# Substitutions in an antibody Fv against a Glaciimonas protein

The starting design was an antibody Fv modelled against a putative house-cleaning NTP pyrophosphatase (Maf/HAM1 superfamily) from Glaciimonas, possibly one domain of it. All structures and rankings here come from prediction, not measurement.

Target: MNDTQNLPPLPDRLSVDPRSPYHNAAIFEHHVGIKLNDKERFDVEEYCISEGWIKVAAGKALDRNGNPLMTKVKGTVEAFYR

Starting design: VH: QVQLQESGPGLVKPSETLSLTCTVSGGSNVMDNYYFGWIRQPPGKGLEWIGSIHDSGSTFYNPSLKSRVTISVDTSKNQFSLKMNSMTAADTAVYYCARDGDGELDEDGYNDGLSFEYWGQGTLVTVSS VL: QSALTQPPSVSGAPGQRVAISCTGSSASSMLKNPIHWYQQLPRTAPKLLIYGIDKRPSGVPDRFSGSQSGTSASLVITGLQPEDEADYFCQSEQIRTRALVFGTGTKVTVL

Here is the predicted structure of the unmutated complex.
Amino acid sequence: MNDTQNLPPLPDRLSVDPRSPYHNAAIFEHHVGIKLNDKERFDVEEYCISEGWIKVAAGKALDRNGNPLMTKVKGTVEAFYR
Amino acid sequence: QVQLQESGPGLVKPSETLSLTCTVSGGSNVMDNYYFGWIRQPPGKGLEWIGSIHDSGSTFYNPSLKSRVTISVDTSKNQFSLKMNSMTAADTAVYYCARDGDGELDEDGYNDGLSFEYWGQGTLVTVSS
Amino acid sequence: QSALTQPPSVSGAPGQRVAISCTGSSASSMLKNPIHWYQQLPRTAPKLLIYGIDKRPSGVPDRFSGSQSGTSASLVITGLQPEDEADYFCQSEQIRTRALVFGTGTKVTVL
Repeated sequence: MNDTQNLPPLPDRLSVDPRSPYHNAAIFEHHVGIKLNDKERFDVEEYCISEGWIKVAAGKALDRNGNPLMTKVKGTVEAFYR
Repeated sequence: QVQLQESGPGLVKPSETLSLTCTVSGGSNVMDNYYFGWIRQPPGKGLEWIGSIHDSGSTFYNPSLKSRVTISVDTSKNQFSLKMNSMTAADTAVYYCARDGDGELDEDGYNDGLSFEYWGQGTLVTVSS
Repeated sequence: QSALTQPPSVSGAPGQRVAISCTGSSASSMLKNPIHWYQQLPRTAPKLLIYGIDKRPSGVPDRFSGSQSGTSASLVITGLQPEDEADYFCQSEQIRTRALVFGTGTKVTVL
């Protein structure tokens, strides 16, 4: 692992949810930006670059447990450190 | 136009429970699929979010206050309420109720996040013996 | 957890441009934290001024504009007017707790 820049590689898929298998706590010590179709988004809860989607809360909707319903928004995804 | 009005006592003794009600009016379905919030402001100081409730009954609380706060909703009366136990002088503040707007996902699927478009006038609650 | 940090005050003469920053004190994350802005005139309730980073509710003049880069956001007032003298608060959501957080507040003084 190259530690000279102190930045872990950004994965193909990443989730803010600590219980997700796609969560990586070391990455979240840094500022991560996400673009969808060349526009930066501030509503991203999970992304997948190879499948071309982000997950966002679907408006105000809640599931039966009171958690936000999630929806995928398709597009070209780029993840980057600020 | 949607209007919110806080009601409840302006004076509370230390260790007692604050109980406030917010009445929402000014339209049909004013509570359907909205978030409602309680926010307070000590005199001369900033805003502190206390908690929110969706019309379904789902609640969200400020972690620093959660142990002594209960928010509830009664959609048949167009009301939601705040109970806060164990009041102290540090809880003296103007208490606001609020409702979010009609925000929806835009054409790009962007979620704007929760903000409060409509506010009550606020009610001063003083905690004093 | 830390509030969104704003300068305590900014000032400008009528017609000038002022900017108010809103900065998260701890870095995080791939982010669900669009910034909203409220104006609070003396002795009144807050009024939603900007939501979803840069959107204006009906009735808010276009001399108010917002922007965001990461956890740092800015409210800009152009053509400053005496009635803009007020407190301004940013607001967002903390990702881990889903708690709403207001900024520390900025007093705008019109000279």

Numbering runs sequentially along each chain. Binder residues are marked HC (heavy chain) or LC (light chain); unmarked residues are the target's.

The HC loops surrounded Lys60, and CDR-H3 also hydrogen-bonded to the backbone from Arg41 to Asp43. LC Met30, in CDR-L1, lay in a hydrophobic patch including Val16, Phe28, Val32 and Tyr47. Each variant was built on, and compared with, the incumbent, the best design so far.

## HC S58L with LC N33E and R98G

HC Ser58 grazed Leu62, LC Asn33 hydrogen-bonded to Phe42 backbone to backbone, and LC Arg98 brushed Glu45. The predicted effect was strongly negative. No reliable placement emerged; adding an acid and removing a base near Asp43 and Glu45 may have caused repulsion.

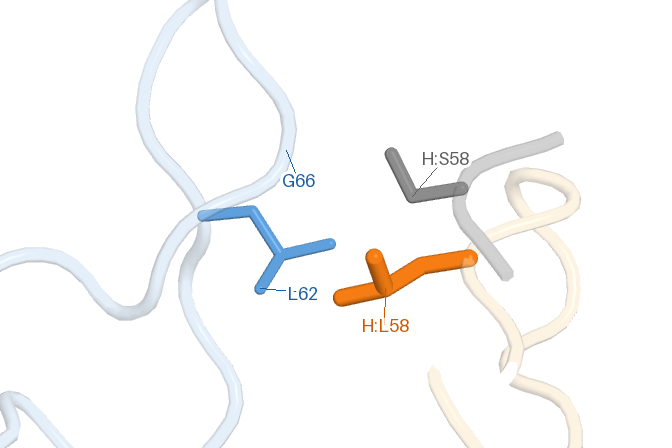
HC S58L near Leu62 and Gly66, with old side chains gray, new ones orange and target residues blue. Here and below, any dashes link polar atoms that lie close in one sampled model; the text goes by what most predictions agree on, which may be fewer bonds.

## HC N33G, G103L and Y110Q

HC Asn33 bonded to Lys60 through its backbone, HC Gly103 had no lasting contact, and HC Tyr110 lay along Arg41 and Asp43. The substitutions were predicted to be harmless but were not retained. HC Gln110 preserved tyrosine's bond to the Phe42 backbone, suggesting the ring was dispensable. HC Leu103 reached Lys60 as HC Gly33 lost its bond.

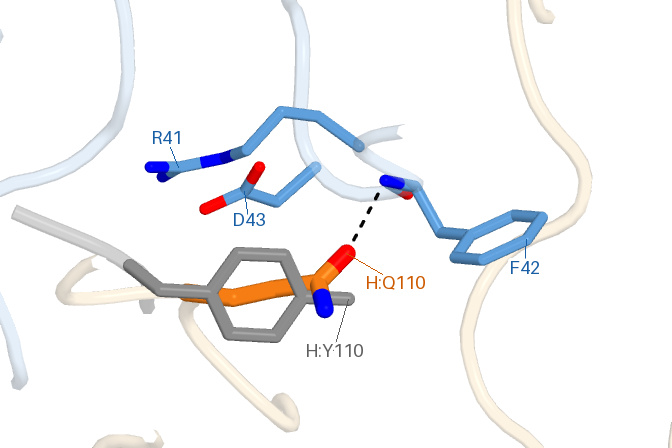
HC Y110Q beside Arg41, Phe42 and Asp43.

## HC S56M and D100Y with LC M30K

HC Ser56 skimmed Leu62, HC Asp100 formed a salt bridge with Lys60, and LC Met30 occupied the hydrophobic patch. The variant probably ranked lower. Neither new HC residue held a contact, and LC Lys30 only grazed Phe28, perhaps because burying a charge is costly.

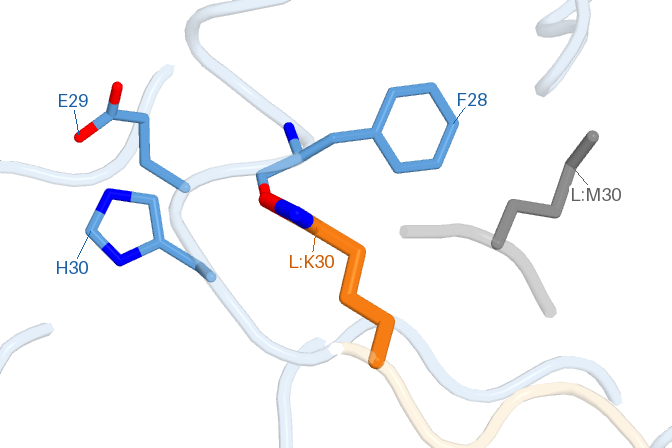
LC M30K near Phe28, Glu29 and His30, with the old binder overlaid on the new pose.

## HC Y34Q

HC Tyr34, in CDR-H1, made only glancing contact with Lys60. This variant outperformed the start in silico and became the incumbent. HC Gln34 hydrogen-bonded to Lys60 while HC Asn33 stopped doing so; a flexible amide plausibly suited the lysine better than a ring.

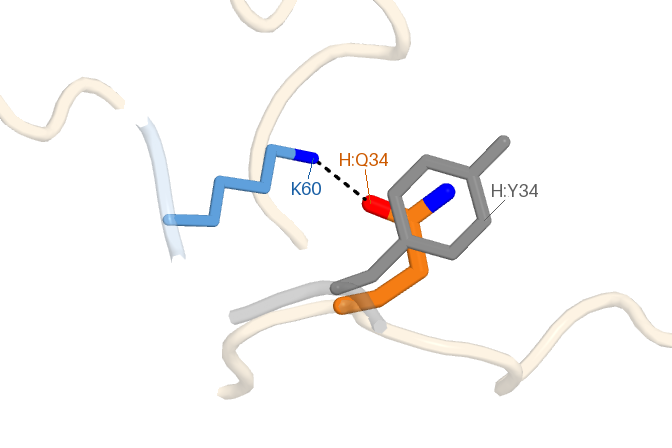
HC Y34Q beside Lys60.

## HC S56N and G109L with LC I53L and R96K

HC Ser56 grazed Leu62 and HC Gly109 brushed Arg41; LC Ile53 rested against Phe42, and LC Arg96 paired with Asp17. Together, the substitutions were predicted to be harmful. HC Leu109 reached Val73 and LC Leu53 kept Phe42, but the shorter LC Lys96 lost the salt bridge, a possible cause.

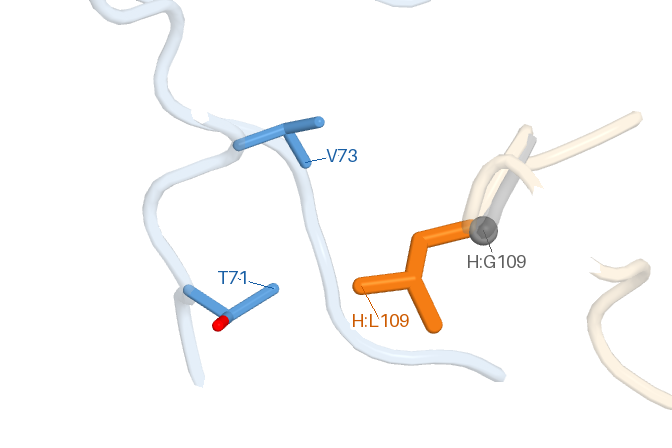
HC G109L near Thr71 and Val73.

## HC Y35D, H54M and E104D

HC Tyr35 lay against Lys60 and bonded to its backbone, HC His54 contacted Leu62, and HC Glu104 had no stable partner. The variant ranked far lower. It could not be placed reliably, perhaps because the rings cradling this target loop were gone.

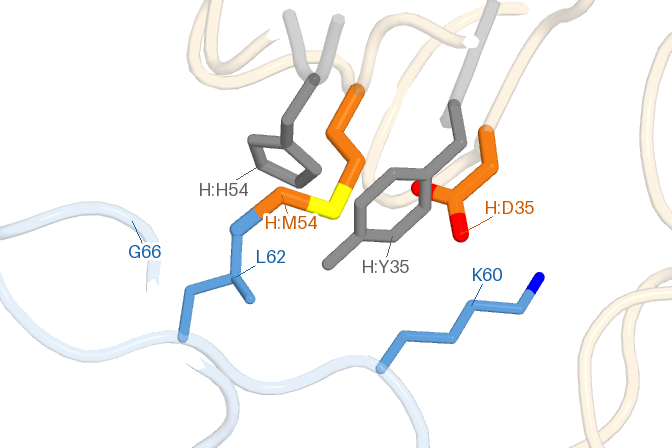
HC H54M and Y35D near Lys60, Leu62 and Gly66.

## HC L114R with LC M30G and N33R

HC Leu114 had no consistent contact, nor, in this incumbent, did LC Met30; LC Asn33 grazed Phe42 and Glu45. Predicted to bind more tightly, this variant took over. LC Gly30 made backbone-to-backbone bonds with Phe28, His30 and Val32, while LC Arg33 paired with Glu45 and bonded to the Phe42 and Val44 backbone. HC Arg114 remained unengaged. Glycine's flexibility may have let CDR-L1 settle closer.

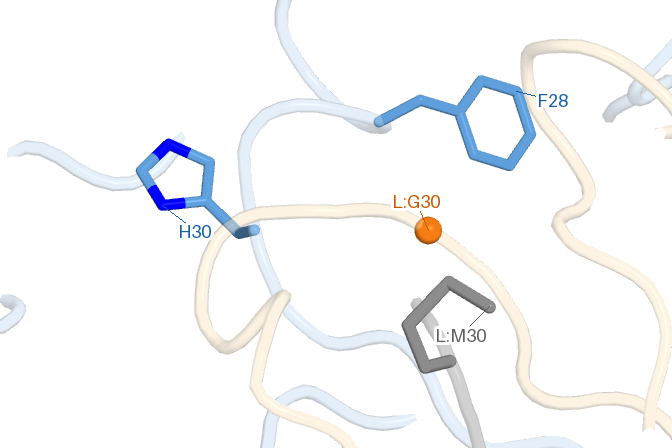
LC M30G near Phe28 and His30, with the old binder overlaid on the new pose.

## HC G109E with LC A27P and S28T

The HC Gly109 backbone bonded to Arg41, while LC Ala27 and LC Ser28 skimmed His31. In silico, the variant underperformed badly. HC Glu109 lost contact and neighbouring HC Asn111 lost its bonds to Asp43 and Ala57, suggesting a displaced CDR-H3, though the LC substitutions may have contributed.

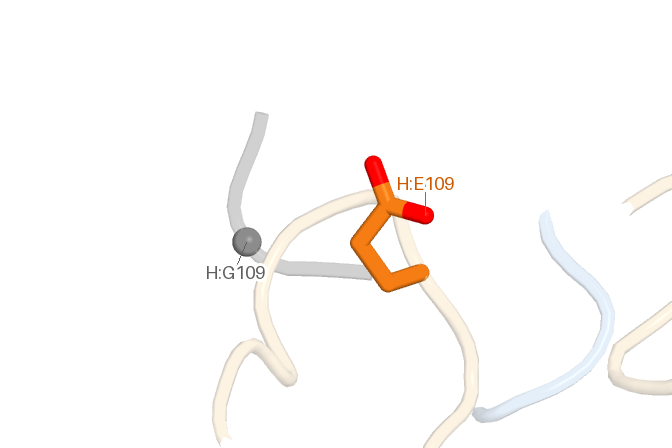
HC G109E, with the old binder overlaid on the new pose and no target residue close enough to draw.

## HC G103Y, L105I and N111R with LC L31R

HC Gly103 brushed Lys60, HC Leu105 met Ala58, and HC Asn111 linked Asp43 and Ala57. LC Leu31 sat among Val16, Phe28 and Val32. The predicted effect was sharply negative. No dependable pose was found; arginine plausibly fitted neither the hydrophobic patch nor the compact asparagine's site.

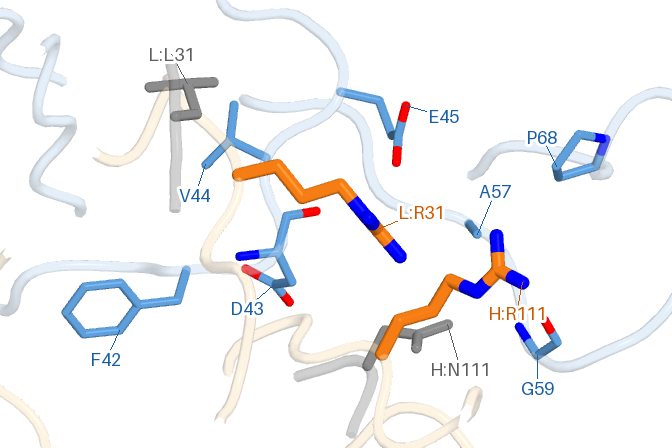
HC N111R and LC L31R overlaid on the earlier pose, near Phe42 to Glu45, Ala57 and Gly59.

## HC F60Y with LC S29G and K32D

HC Phe60 had no persistent contact, LC Ser29 skimmed Phe28 to His31, and LC Lys32 leaned on Phe42. The variant ranked higher and was carried forward. LC Asp32 bonded to His31 and formed a salt bridge with Arg82, while the other new residues made only slight contact. The charge reversal may have outweighed the loss of the HC Gln34 and HC Asp100 bonds to Lys60.

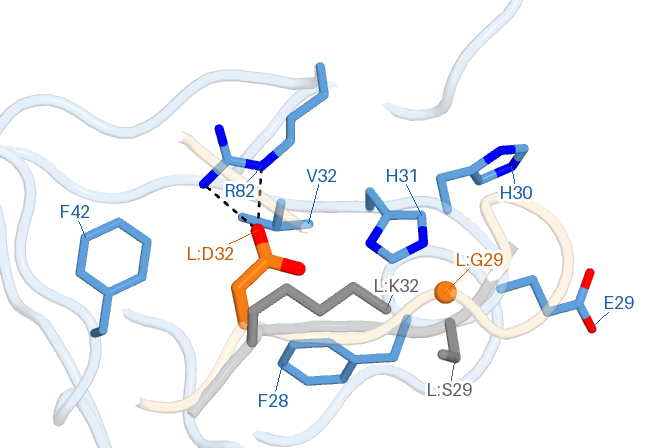
LC K32D and S29G near Phe28 to Val32, Phe42 and Arg82.

## HC N33R with LC S26Y and R96N

HC Asn33 rested on Ala61, LC Ser26 grazed His31, and LC Arg96 brushed Phe28 and Glu29. Weaker binding was predicted. LC Tyr26 gained contact with His31 as LC Thr71 lost it, and LC Asn96 disengaged. HC Arg33 left Ala61 and only grazed Lys60, where like charges may have repelled.

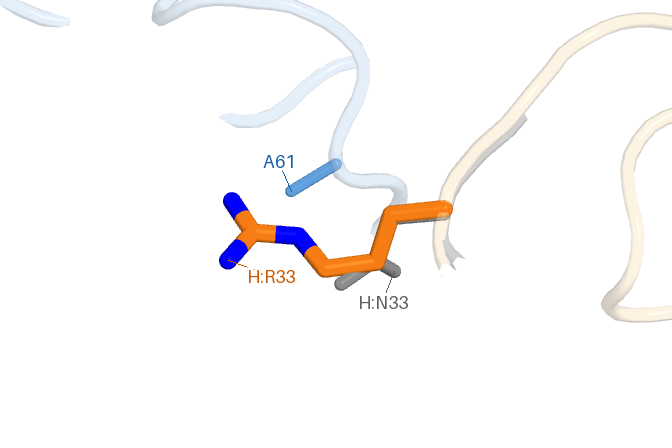
HC N33R near Ala61.

## HC G103H

The HC Gly103 backbone hydrogen-bonded to Lys60. The predicted effect was neutral, so the incumbent stayed. HC His103 lost that bond but HC Gln34 regained its own, apparently an even trade.

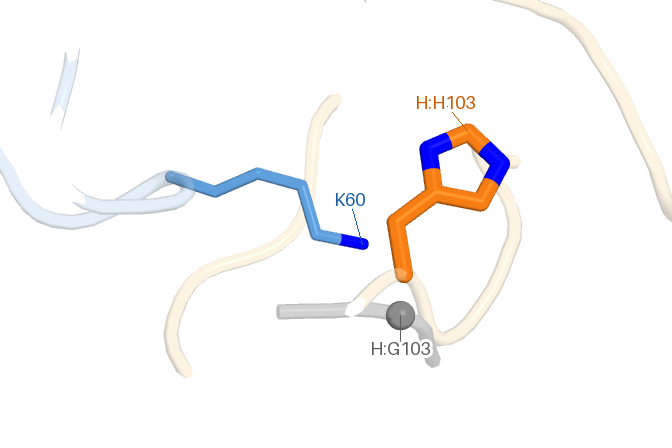
HC G103H beside Lys60.

## HC D102W and L105V with LC R33L

HC Asp102 grazed Lys60, HC Leu105 contacted Ala58, and LC Arg33 engaged Asp43 to Glu45. The variant was predicted to bind far more weakly. HC Val105 kept Ala58 and HC Trp102 reached Leu62 and Pro68, but LC Leu33 made only faint contact, and HC His54, HC Asp100 and HC Gly101 released Lys60. Either loss could explain the drop.

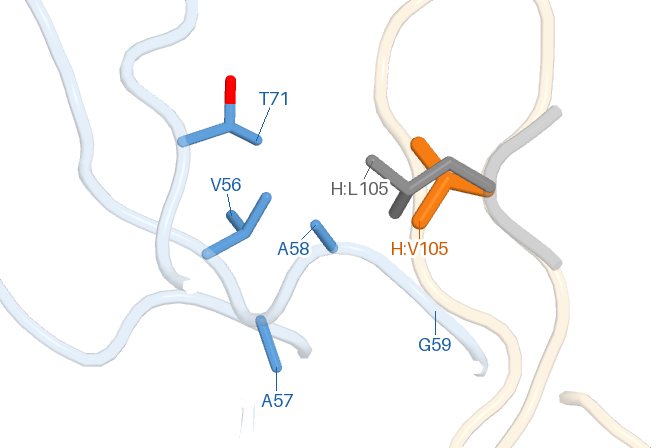
HC L105V near Val56 to Gly59 and Thr71.

## HC S58V, G109P and Y110N with LC R98S

HC Ser58 skimmed Leu62, HC Gly109 and HC Tyr110 held Arg41, and LC Arg98 paired with Glu45. This combination underperformed in silico. HC Val58 met Leu62 and HC Asn110 bonded to Phe42 and Asp43. However, the Glu45 salt bridge vanished, as did the bonds from HC positions 108 and 109 to Arg41, possibly because proline constrained the loop.

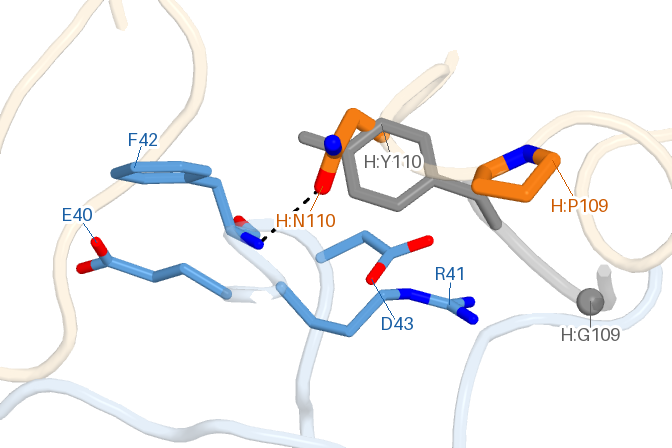
HC Y110N and G109P near Glu40 to Asp43, with the old binder overlaid on the new pose.

## HC D100R

HC Asp100, in CDR-H3, lay against Lys60. The substitution was predicted to be harmful. HC Arg100 only brushed Gly59 and Lys60, and the HC Gly103 bond gave way to one from HC Gln34. A bulky cation likely fitted poorly beside lysine.

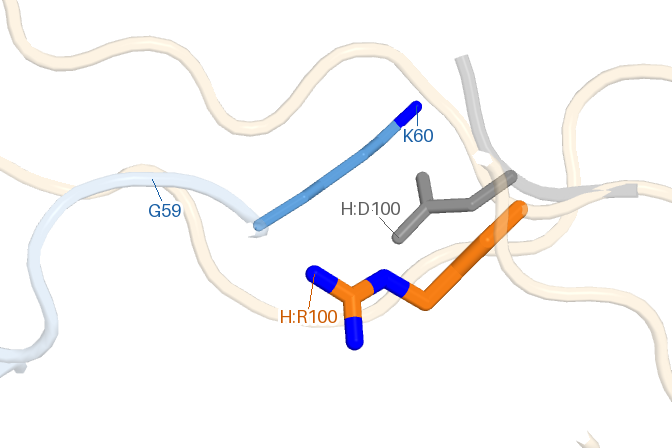
HC D100R near Gly59 and Lys60.

## HC Y110R with LC L31F, R33W and I95F

HC Tyr110 contacted Arg41 and Asp43, LC Leu31 occupied the hydrophobic patch, LC Arg33 paired with Glu45, and LC Ile95 touched Val16. The predicted effect was positive, giving a new incumbent. LC Phe31 extended to Leu14 and Tyr47, LC Phe95 added Phe28, LC Trp33 covered Asp43 to Glu45, and HC Arg110 kept Arg41. Fuller aromatic packing may have more than repaid the lost salt bridge.

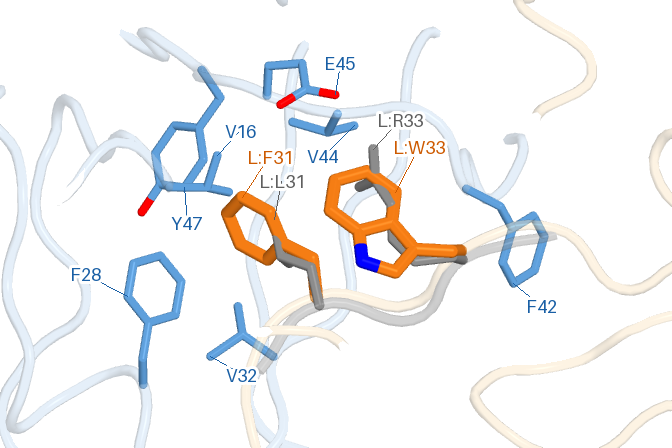
LC L31F and R33W among Val16, Phe28, Val32, Phe42, Val44, Glu45 and Tyr47.

## The final design and what the target favors

This last incumbent was the best overall and ranked far higher than the start, with a confidently predicted interface. It carried HC Y34Q, F60Y, Y110R and L114R, and LC S29G, M30G, L31F, K32D, N33W and I95F.

Final design: VH: QVQLQESGPGLVKPSETLSLTCTVSGGSNVMDNQYFGWIRQPPGKGLEWIGSIHDSGSTYYNPSLKSRVTISVDTSKNQFSLKMNSMTAADTAVYYCARDGDGELDEDGRNDGRSFEYWGQGTLVTVSS VL: QSALTQPPSVSGAPGQRVAISCTGSSASGGFDWPIHWYQQLPRTAPKLLIYGIDKRPSGVPDRFSGSQSGTSASLVITGLQPEDEADYFCQSEQFRTRALVFGTGTKVTVL

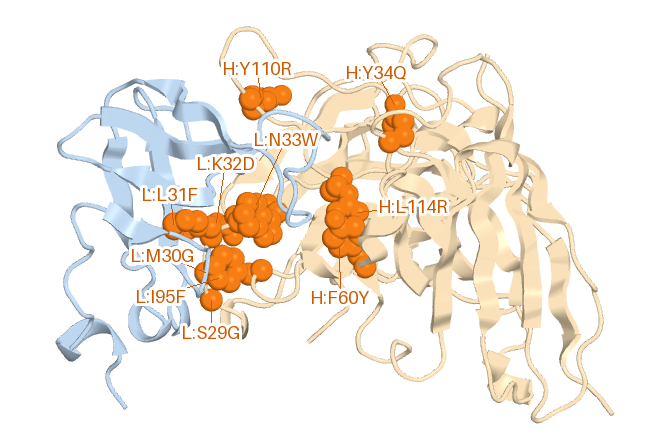
The final complex, with the target pale blue, the binder pale orange and substituted side chains as orange spheres.

Most substitutions came in groups, so individual preferences are largely inferred. The predictions favored aromatics at LC 31 and LC 95 for the patch around Val16 and Phe28, and glycine at LC 30 for backbone pairing. They also favored an acid at LC 32 facing Arg82, arginine or tryptophan at LC 33, and LC Arg98 facing Glu45.

Around Lys60 and Leu62, they favored HC Gln34, the only isolated gain, alongside the original HC Tyr35, HC His54 and HC Asp100. HC Gly109 and HC Asn111 appeared worth keeping for their bonds to Arg41, Asp43 and Ala57, whereas HC 103 and HC 110 tolerated some change. The predictions argued against positive charge in the hydrophobic patch or at HC 100, an acid at LC 33, and any of the replacements tried for HC Gly109.